The target is a transposase-like protein from Burkholderiales, possibly just one domain of it.

Target sequence: MNATTVAVDLAKSVFQVAEADAQGRITNSHRLTRTQFERFFANRQVDRVVMEACGSAHHWARSLTGRGLPVRLLPPAHVRRYCLRNKTDAADCAALLEAHRNPKIRDVRIKSVEQQAL

Starting minibinder: DLWDEALDIYYDYEDELGQLETAEQALRMYRIVRRRNPGLSPDLREVVRLMFAMEVEDLAAEEAEEAAQ

Folding the sequences together gives this model.
Amino acid sequence: MNATTVAVDLAKSVFQVAEADAQGRITNSHRLTRTQFERFFANRQVDRVVMEACGSAHHWARSLTGRGLPVRLLPPAHVRRYCLRNKTDAADCAALLEAHRNPKIRDVRIKSVEQQAL
Amino acid sequence: DLWDEALDIYYDYEDELGQLETAEQALRMYRIVRRRNPGLSPDLREVVRLMFAMEVEDLAAEEAEEAAQ
């Protein structure tokens, strides 16, 4: 178990998950179902989980932080700057890892259900 | 689980959600999702609303940050 950062590209059916070492290099890639994703972090040493902020990401961030996993949400506009010219609806895990390593990018604050009164 | 059901609904529009770049686009998408899912229980409807509300808030904050530059 050598991953220090796990980048997650959230989707309905297939979660793209990339594990990266301390140098930010991808060491493993996975395509997981939702159930497999929920169980992925069991018995794993993970220093950080990184996801692009979106409506569903706040749910997953609350779930993972509730299990003791450190989660960072990144603003989509900043992550997009690291993507290779495609306009896919999900940030590439590589783009997430690159954005995560840029110290100038600020986190999106993980929101609680009570903080989202519209 | 209400969140599992809400996630299924939210992700049904995954292609269109991946193109949301402004708070206005996110609000427009929410209205479409509401119109296409009229039979939701009140609780499920609220969870779906909350997912879009979080996205709208994130995008609006990002837009305000960009406008201040």

All the structures and changes in binding below come from computation, and none has been measured.

Now, when it comes to D4N, the first trial, predicted binding to the target gets better. The binder's Asp4, in helix 1, makes a backbone hydrogen bond with the target's Arg34, but it also holds a negative charge close to the target's Glu38. Asn4 keeps that bond and adds another to Arg34. An amide is nearly the same size as a carboxylate, so the likely explanation is that it removes the repulsion while preserving the fit. Elsewhere, the binder's Asp8, Tyr11 and Gln19 pick up contacts with the target's Lys12, Leu10 and Glu52, respectively. This variant becomes the parent, the design on which further substitutions are made.

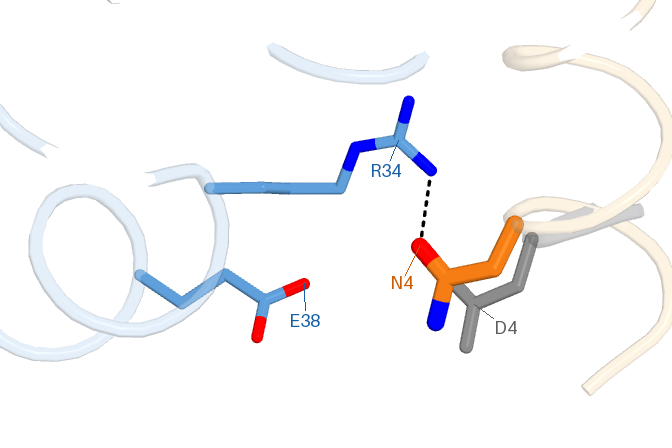
D4N beside the target's Arg34 and Glu38, with the old side chain in gray, the new one in orange and target residues in blue. In every panel, a dashed line is a polar contact in that particular model; the description keeps to bonds found in a majority of the models.

Binding after Y11F and Y30F together is predicted to be far worse than that of the parent. The binder's Tyr11 lies against the target's Leu10, Ala11, Lys12 and Ser56, and hydrogen bonds to Ser56 and Trp60. Phe11 keeps the ring contacts but loses those bonds, and the binder's neighboring Tyr10 lets go of the target's Gly55 and Ser56. Position 30, in helix 2, has no consistent target contact with either ring here. The missing hydroxyl at 11 is the natural suspect, although the pair leaves the blame unresolved.

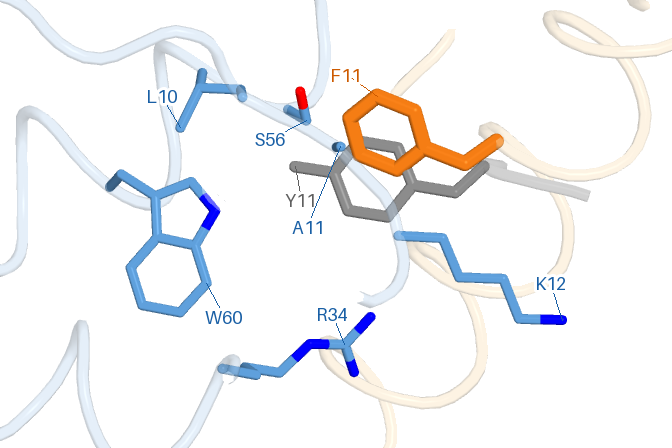
Y11F with the target's Leu10, Ala11, Lys12, Arg34, Ser56 and Trp60.

The M54R variant's affinity probably sinks far below the parent's. In helix 3, the binder's Met54 rests against the target's His58, Arg62, Lys111 and Gln116. With arginine there, the complex cannot be modelled reliably, so there are no new contacts to read. Still, a positive charge placed among the target's own arginine and lysine plausibly brings repulsion that neutral methionine avoids.

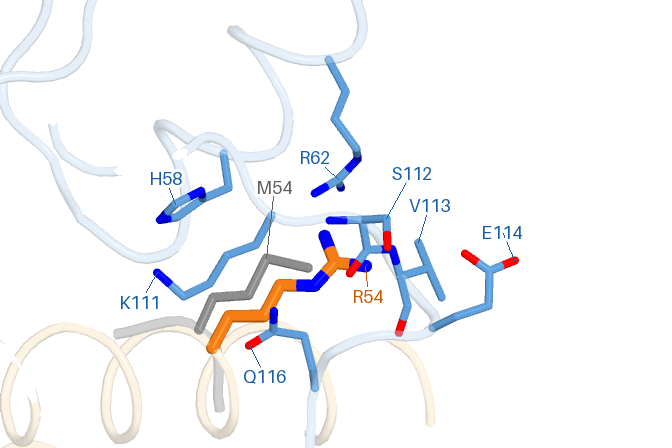
M54R overlaid on the parent's pose, near the target's His58, Arg62, Lys111 and Gln116.

Here is the call for N4Y: predicted binding is sharply down. The binder's Tyr4 does find partners, touching the target's Arg34 and Trp60 and hydrogen bonding to Glu38. However, it gives up Asn4's hydrogen bonds to Arg34. The binder's Leu7 also loses Arg34, Tyr10 loses its bond to the target's Gly55 backbone, and Tyr11 loses the target's Leu10. The large ring seems to buy its own contacts at the expense of the rest of helix 1.

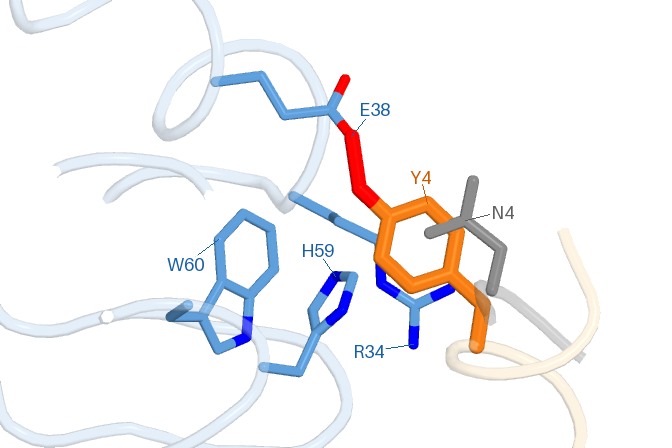
N4Y among the target's Arg34, Glu38, His59 and Trp60.

When it comes to N4M with D58F, modelled binding gets much worse, and no dependable bound arrangement emerges. In the parent, Asn4 hydrogen bonds to the target's Arg34, while the binder's Asp58, in helix 3, hydrogen bonds to the target's His58 and forms a salt bridge with Lys111. Methionine and phenylalanine cannot supply the same polar side-chain interactions. Either loss could be serious, and this trial cannot separate them.

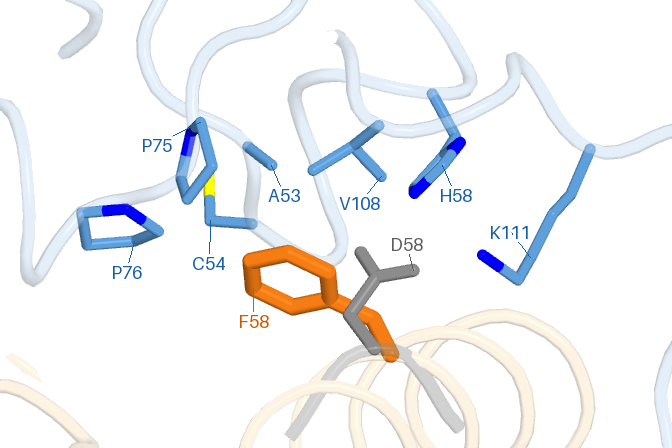
D58F overlaid on the parent's pose, near the target's Cys54, His58, Pro75, Val108 and Lys111.

Binding after M54I plus E55D is computed to be better than that of the parent. The binder's Ile54 keeps methionine's contacts with the target's His58 and Gln116, and trades Arg62 and Lys111 for Gly55. Next door, the binder's Asp55 keeps the hydrogen bond that Glu55 makes to the Gly55 backbone, while giving up contact with the target's Cys54. The binder's Gln19 also loses a hydrogen bond to the target's Arg80.

Glycine has no side chain, so a binder can come close to the backbone there, and these shorter, less flexible residues may fit that surface more snugly. The gain belongs to the pair, and both substitutions join Asn4 in the new parent.

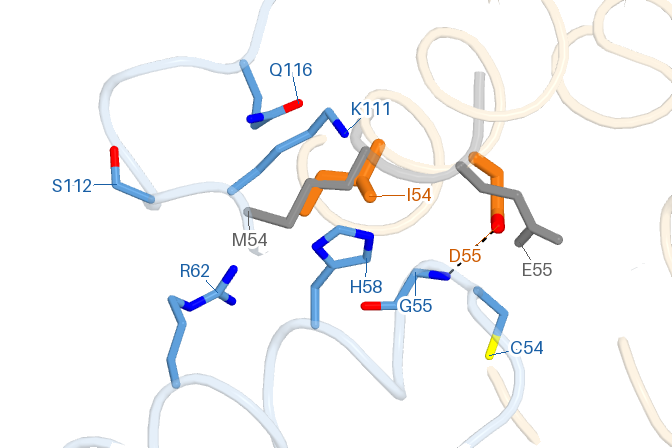
M54I and E55D with the target's Cys54, Gly55, His58, Arg62, Lys111 and Gln116.

The F52A variant's affinity probably falls far below the parent's, and its placement on the target becomes uncertain. The binder's Phe52 makes no lasting contact with the target, so interface contacts do not explain this. One possibility is that the ring supports helix 3 within the binder's own fold, and alanine leaves a cavity.

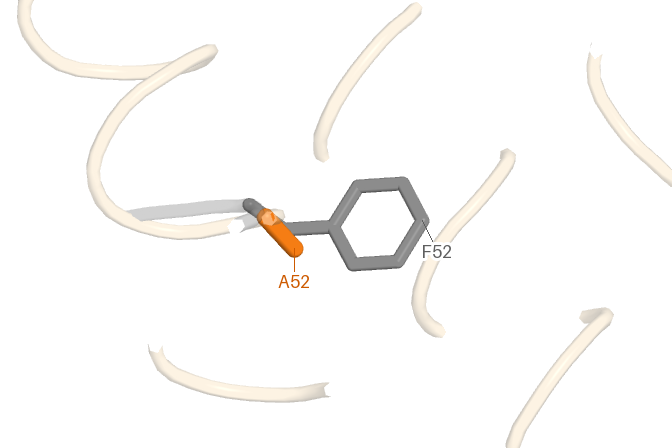
F52A in the binder, with no target residue near enough to be drawn.

The call for I54F is that predicted binding goes down. The binder's Phe54 still touches the target's His58 and reaches Lys111, but it loses Ile54's contacts with Gly55 and Gln116. Elsewhere, the binder's Glu62 gains contact with the target's Pro75, and Asp12 stops nestling against the target's Lys12. Since phenylalanine is also hydrophobic, the result suggests that shape matters here, with a broad, flat ring fitting less well than a compact branched chain.

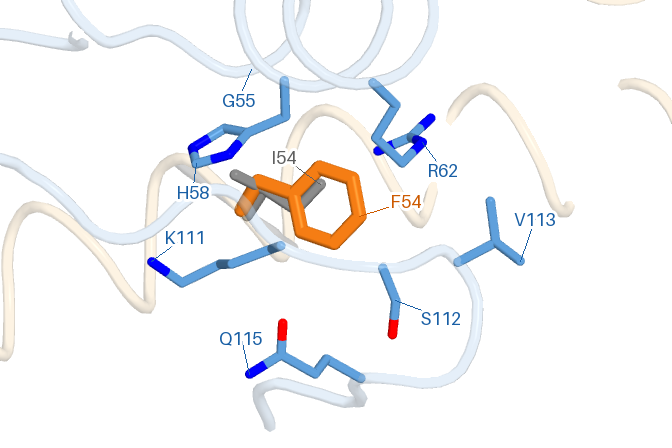
I54F near the target's Gly55, His58, Arg62, Lys111 and Val113.

Now, with I54M and V56I together, expected binding gets worse. The binder's Met54 retains the target's His58 and Gln116 but misses Gly55. Its Val56 sits against the target's Leu118, which Ile56 only grazes despite being larger. The binder's Glu14 gains a hydrogen bond to the target's Lys12 backbone, while Asp12 loses its close fit against that lysine. The result agrees with a preference for isoleucine at 54, but the poorer contact at 56 could equally be responsible.

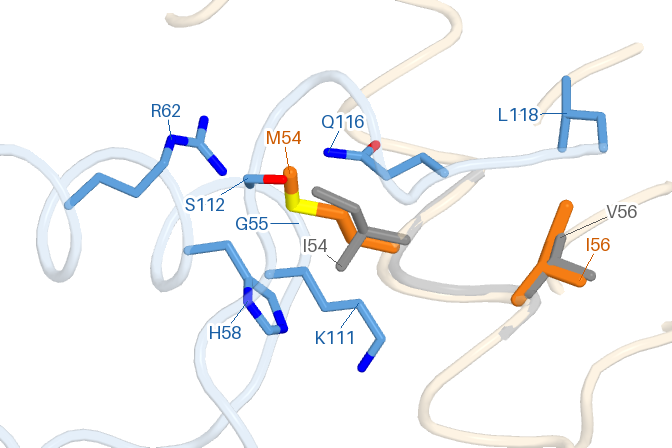
I54M and V56I with the target's Gly55, His58, Gln116 and Leu118.

Binding after I54N is predicted to be weaker than that of the parent. Like phenylalanine, the binder's Asn54 touches the target's His58 and Lys111 while losing Gly55 and Gln116. The binder's Leu50 comes away from Gln116 as well. Asparagine is close to isoleucine in size, but its amide is costly to bury without hydrogen bonds, and none to the target appears. Of the side chains modelled here, only isoleucine contacts Gly55, which may be part of its advantage.

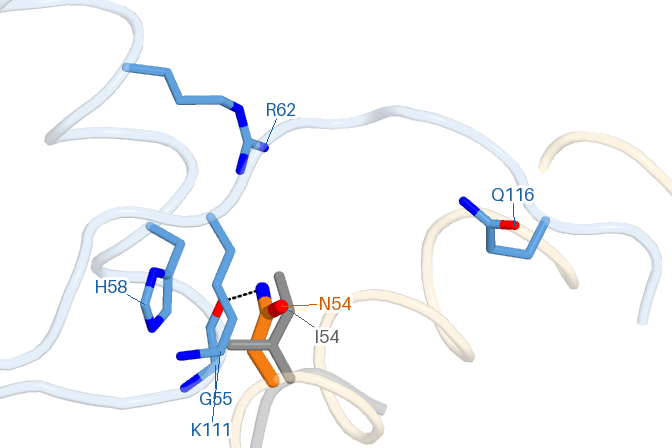
I54N near the target's Gly55, His58, Arg62, Lys111 and Gln116.

The L27E variant's affinity probably drops well below the parent's, by a large margin. Neither leucine nor glutamate at this helix 2 position holds a contact with the target, and no other contact changes to account for the result. If the binder's Leu27 helps hold its helices together, a charge there could destabilize the fold, but that is a guess.

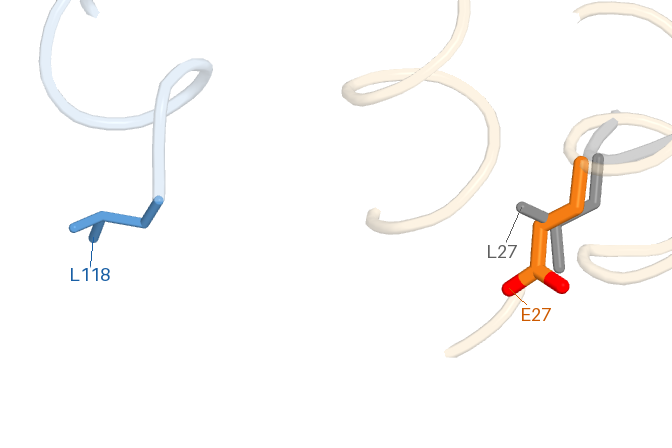
L27E with the target's Leu118.

Here is the call for L7F with D8E: modelled binding is steeply down, with no trustworthy picture of the complex. The parent's Leu7 fits among the target's Arg34, Ser56, His59 and Trp60, and its Asp8 touches Lys12 and forms a salt bridge with Arg34. Both substitutions preserve the general chemistry while adding size. The ring may crowd the site, or the longer acid may misplace the salt bridge, and the trial does not tell us which.

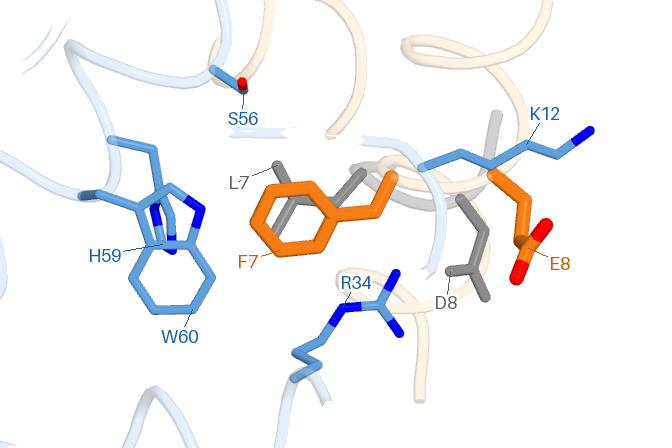
L7F and D8E with the target's Lys12, Arg34, Ser56, His59 and Trp60.

As for E62F, predicted binding gets far worse, and the binder has no convincing position on the target. The binder's Glu62, toward the end of helix 3, hydrogen bonds to the backbone of the target's Ala77. That residue lies near the start of a helix, where backbone NH groups are often free and welcome a carboxylate. A phenyl ring cannot take over that role, which may explain the loss.

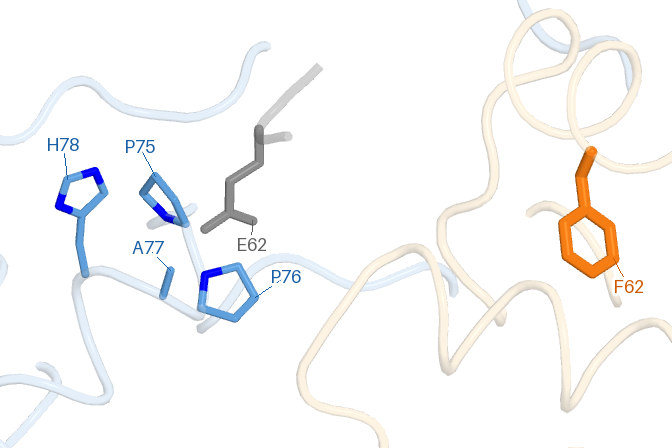
E62F overlaid on the parent's pose, beside the target's Pro75, Pro76, Ala77 and His78.

Binding after L7N is expected to be much poorer than that of the parent, and again the complex is too uncertain to interpret. The binder's Leu7 offers a nonpolar surface to the target's His59 and Trp60 rings, as well as to Arg34 and Ser56. Asparagine has a similar branching pattern but is polar, and it favors helices less. Lost hydrophobic contact is a reasonable explanation, perhaps compounded by a less stable helix 1.

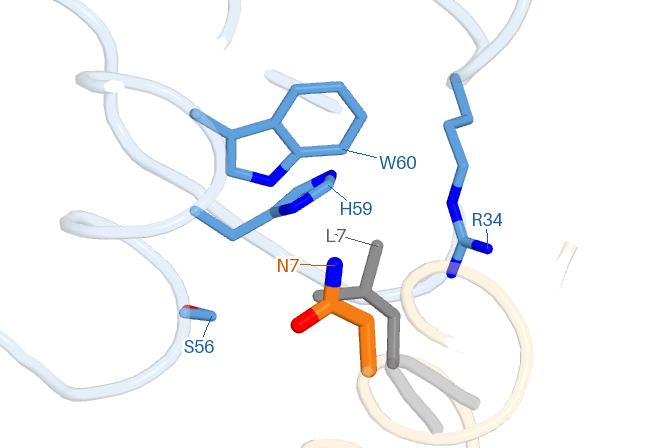
L7N overlaid on the parent's pose, among the target's Arg34, Ser56, His59 and Trp60.

The E62I variant's affinity probably ends up far below the parent's, with no reliable binding geometry. Isoleucine is smaller than phenylalanine, yet it likewise lacks a side-chain acceptor to replace the bond between the binder's Glu62 and the target's Ala77 backbone. With such different hydrophobic shapes faring alike, the missing carboxylate looks a likelier cause than bulk.

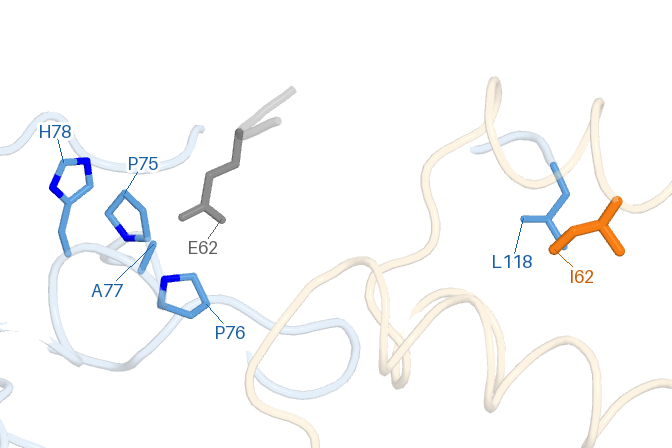
E62I overlaid on the parent's pose, near the target's Pro75, Pro76, Ala77, His78 and Leu118.

The call for Y10F is a large drop in predicted binding. The binder's Phe10 lies against the target's Gly55 and Ser56 just as Tyr10 does, but the hydrogen bond to the Gly55 backbone is gone. Only a hydroxyl has been removed and no other contact changes, so this is unusually clean evidence that the bond matters. The binder's Asp55 bonds to the same glycine, making it a meeting point for helices 1 and 3.

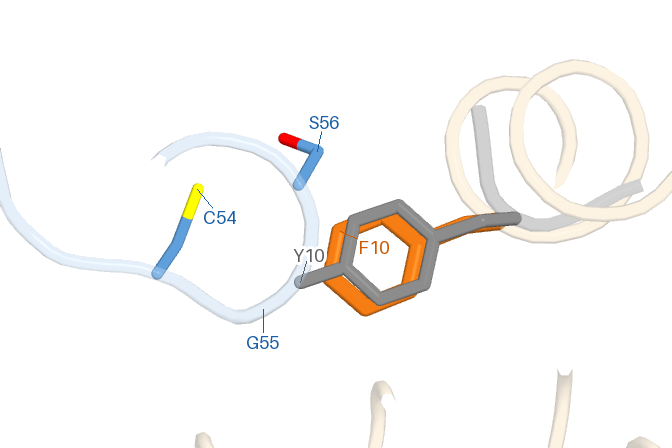
Y10F beside the target's Cys54, Gly55 and Ser56.

Now, when it comes to Y30P, computed binding gets much worse. In the current parent, the binder's Tyr30 touches the target's Leu118, and Pro30 does not. Helix 1 suffers too: Asn4 loses a hydrogen bond to the target's Arg34, Tyr11 loses its bond to Trp60, and Asp12 fits less closely against Lys12. Proline lacks the backbone NH that a helix needs, so these distant losses may reflect a distorted helix 2 shifting the rest of the binder.

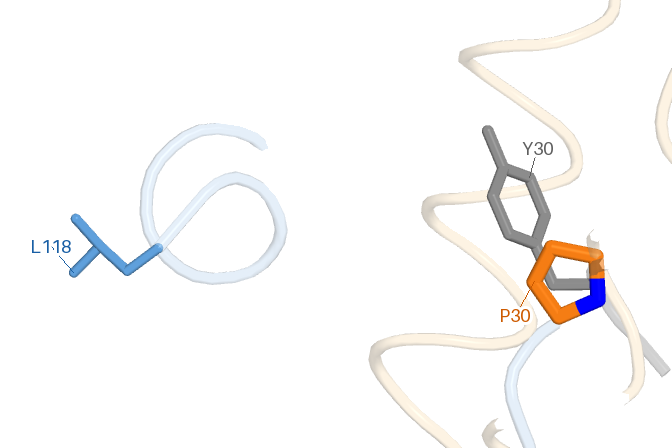
Y30P with the target's Leu118.

Binding after L7I is predicted to be about on par with that of the parent. The binder's Ile7 keeps the target's Arg34, His59 and Trp60 but loses Ser56. Its Ile54 gains the target's Lys111, while Tyr11 loses the bond to Trp60, and Asp12 and Leu50 lose close contact with the target's Lys12 and Gln116, respectively. The site apparently tolerates different branching if size and hydrophobicity are preserved. Tyr11's bond to Trp60 also seems dispensable, at least in this setting. With no clear gain, the parent keeps Leu7.

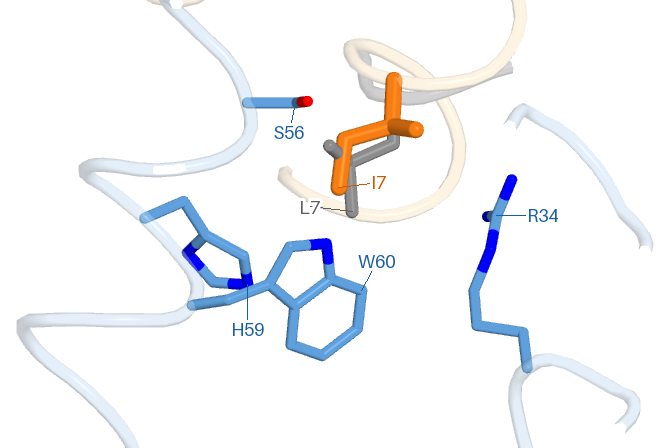
L7I among the target's Arg34, Ser56, His59 and Trp60.

The L20P variant's affinity probably rises above the parent's. The binder's Leu20, in the loop between helices 1 and 2, only brushes the target's Arg80, and Pro20 has no regular target contact, so the contacts do not explain the gain. Proline restricts backbone motion, and in a loop it may help hold the shape needed for binding. The substitution is kept.

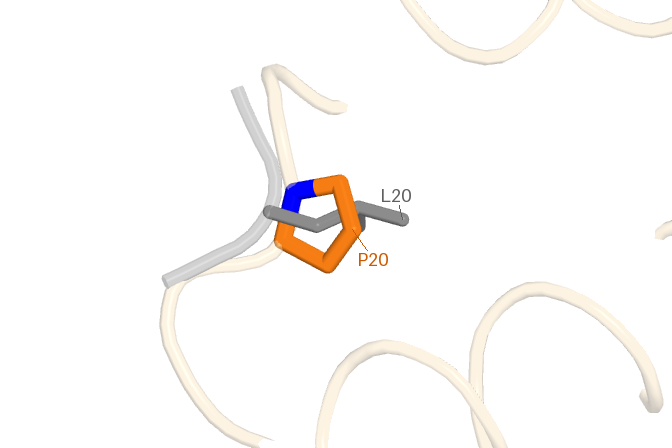
L20P in the binder, with no target residue close enough to be shown.

The best design overall carries D4N, L20P, M54I and E55D. It is predicted to bind far better than the starting minibinder, and its interface is modelled with confidence.

Final sequence: DLWNEALDIYYDYEDELGQPETAEQALRMYRIVRRRNPGLSPDLREVVRLMFAIDVEDLAAEEAEEAAQ

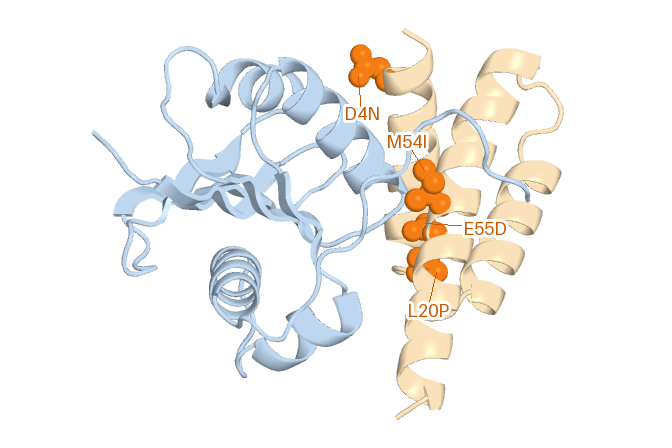
The whole final complex, with the target in pale blue, the binder in pale orange and the side chains that differ from the start as orange spheres.

The predictions favor a binder that meets this target with helices 1 and 3, combining compact hydrophobic side chains with well-placed polar groups. In helix 1, they favor a small neutral amide at position 4, bonding to the target's Arg34 without repelling Glu38. Position 7 suits leucine or isoleucine against the target's His59 and Trp60. Position 10 wants tyrosine, whose hydroxyl reaches the target's Gly55 backbone. Tyr11 and Asp8 are sensible to keep for their bonds to the target's Ser56 and Arg34, respectively, though each was changed only as part of a pair.

In helix 3, the favored combination is Ile54, against the target's Gly55, His58 and Gln116, with Asp55 bonding to the Gly55 backbone. Position 62 prefers glutamate to hydrophobic replacements at the target's Ala77. Asp58, facing the target's His58 and Lys111, and Val56, against Leu118, are also worth retaining, again on evidence from paired substitutions.

The predictions argue against an acid or a bulky ring at binder position 4, a polar amide at 7, and a positive charge, ring or amide at 54. They also favor preserving the binder's Leu27 and Phe52, even though neither keeps up a contact with the target. Proline is favored in the loop at position 20, and is best kept out of helix 2 at position 30.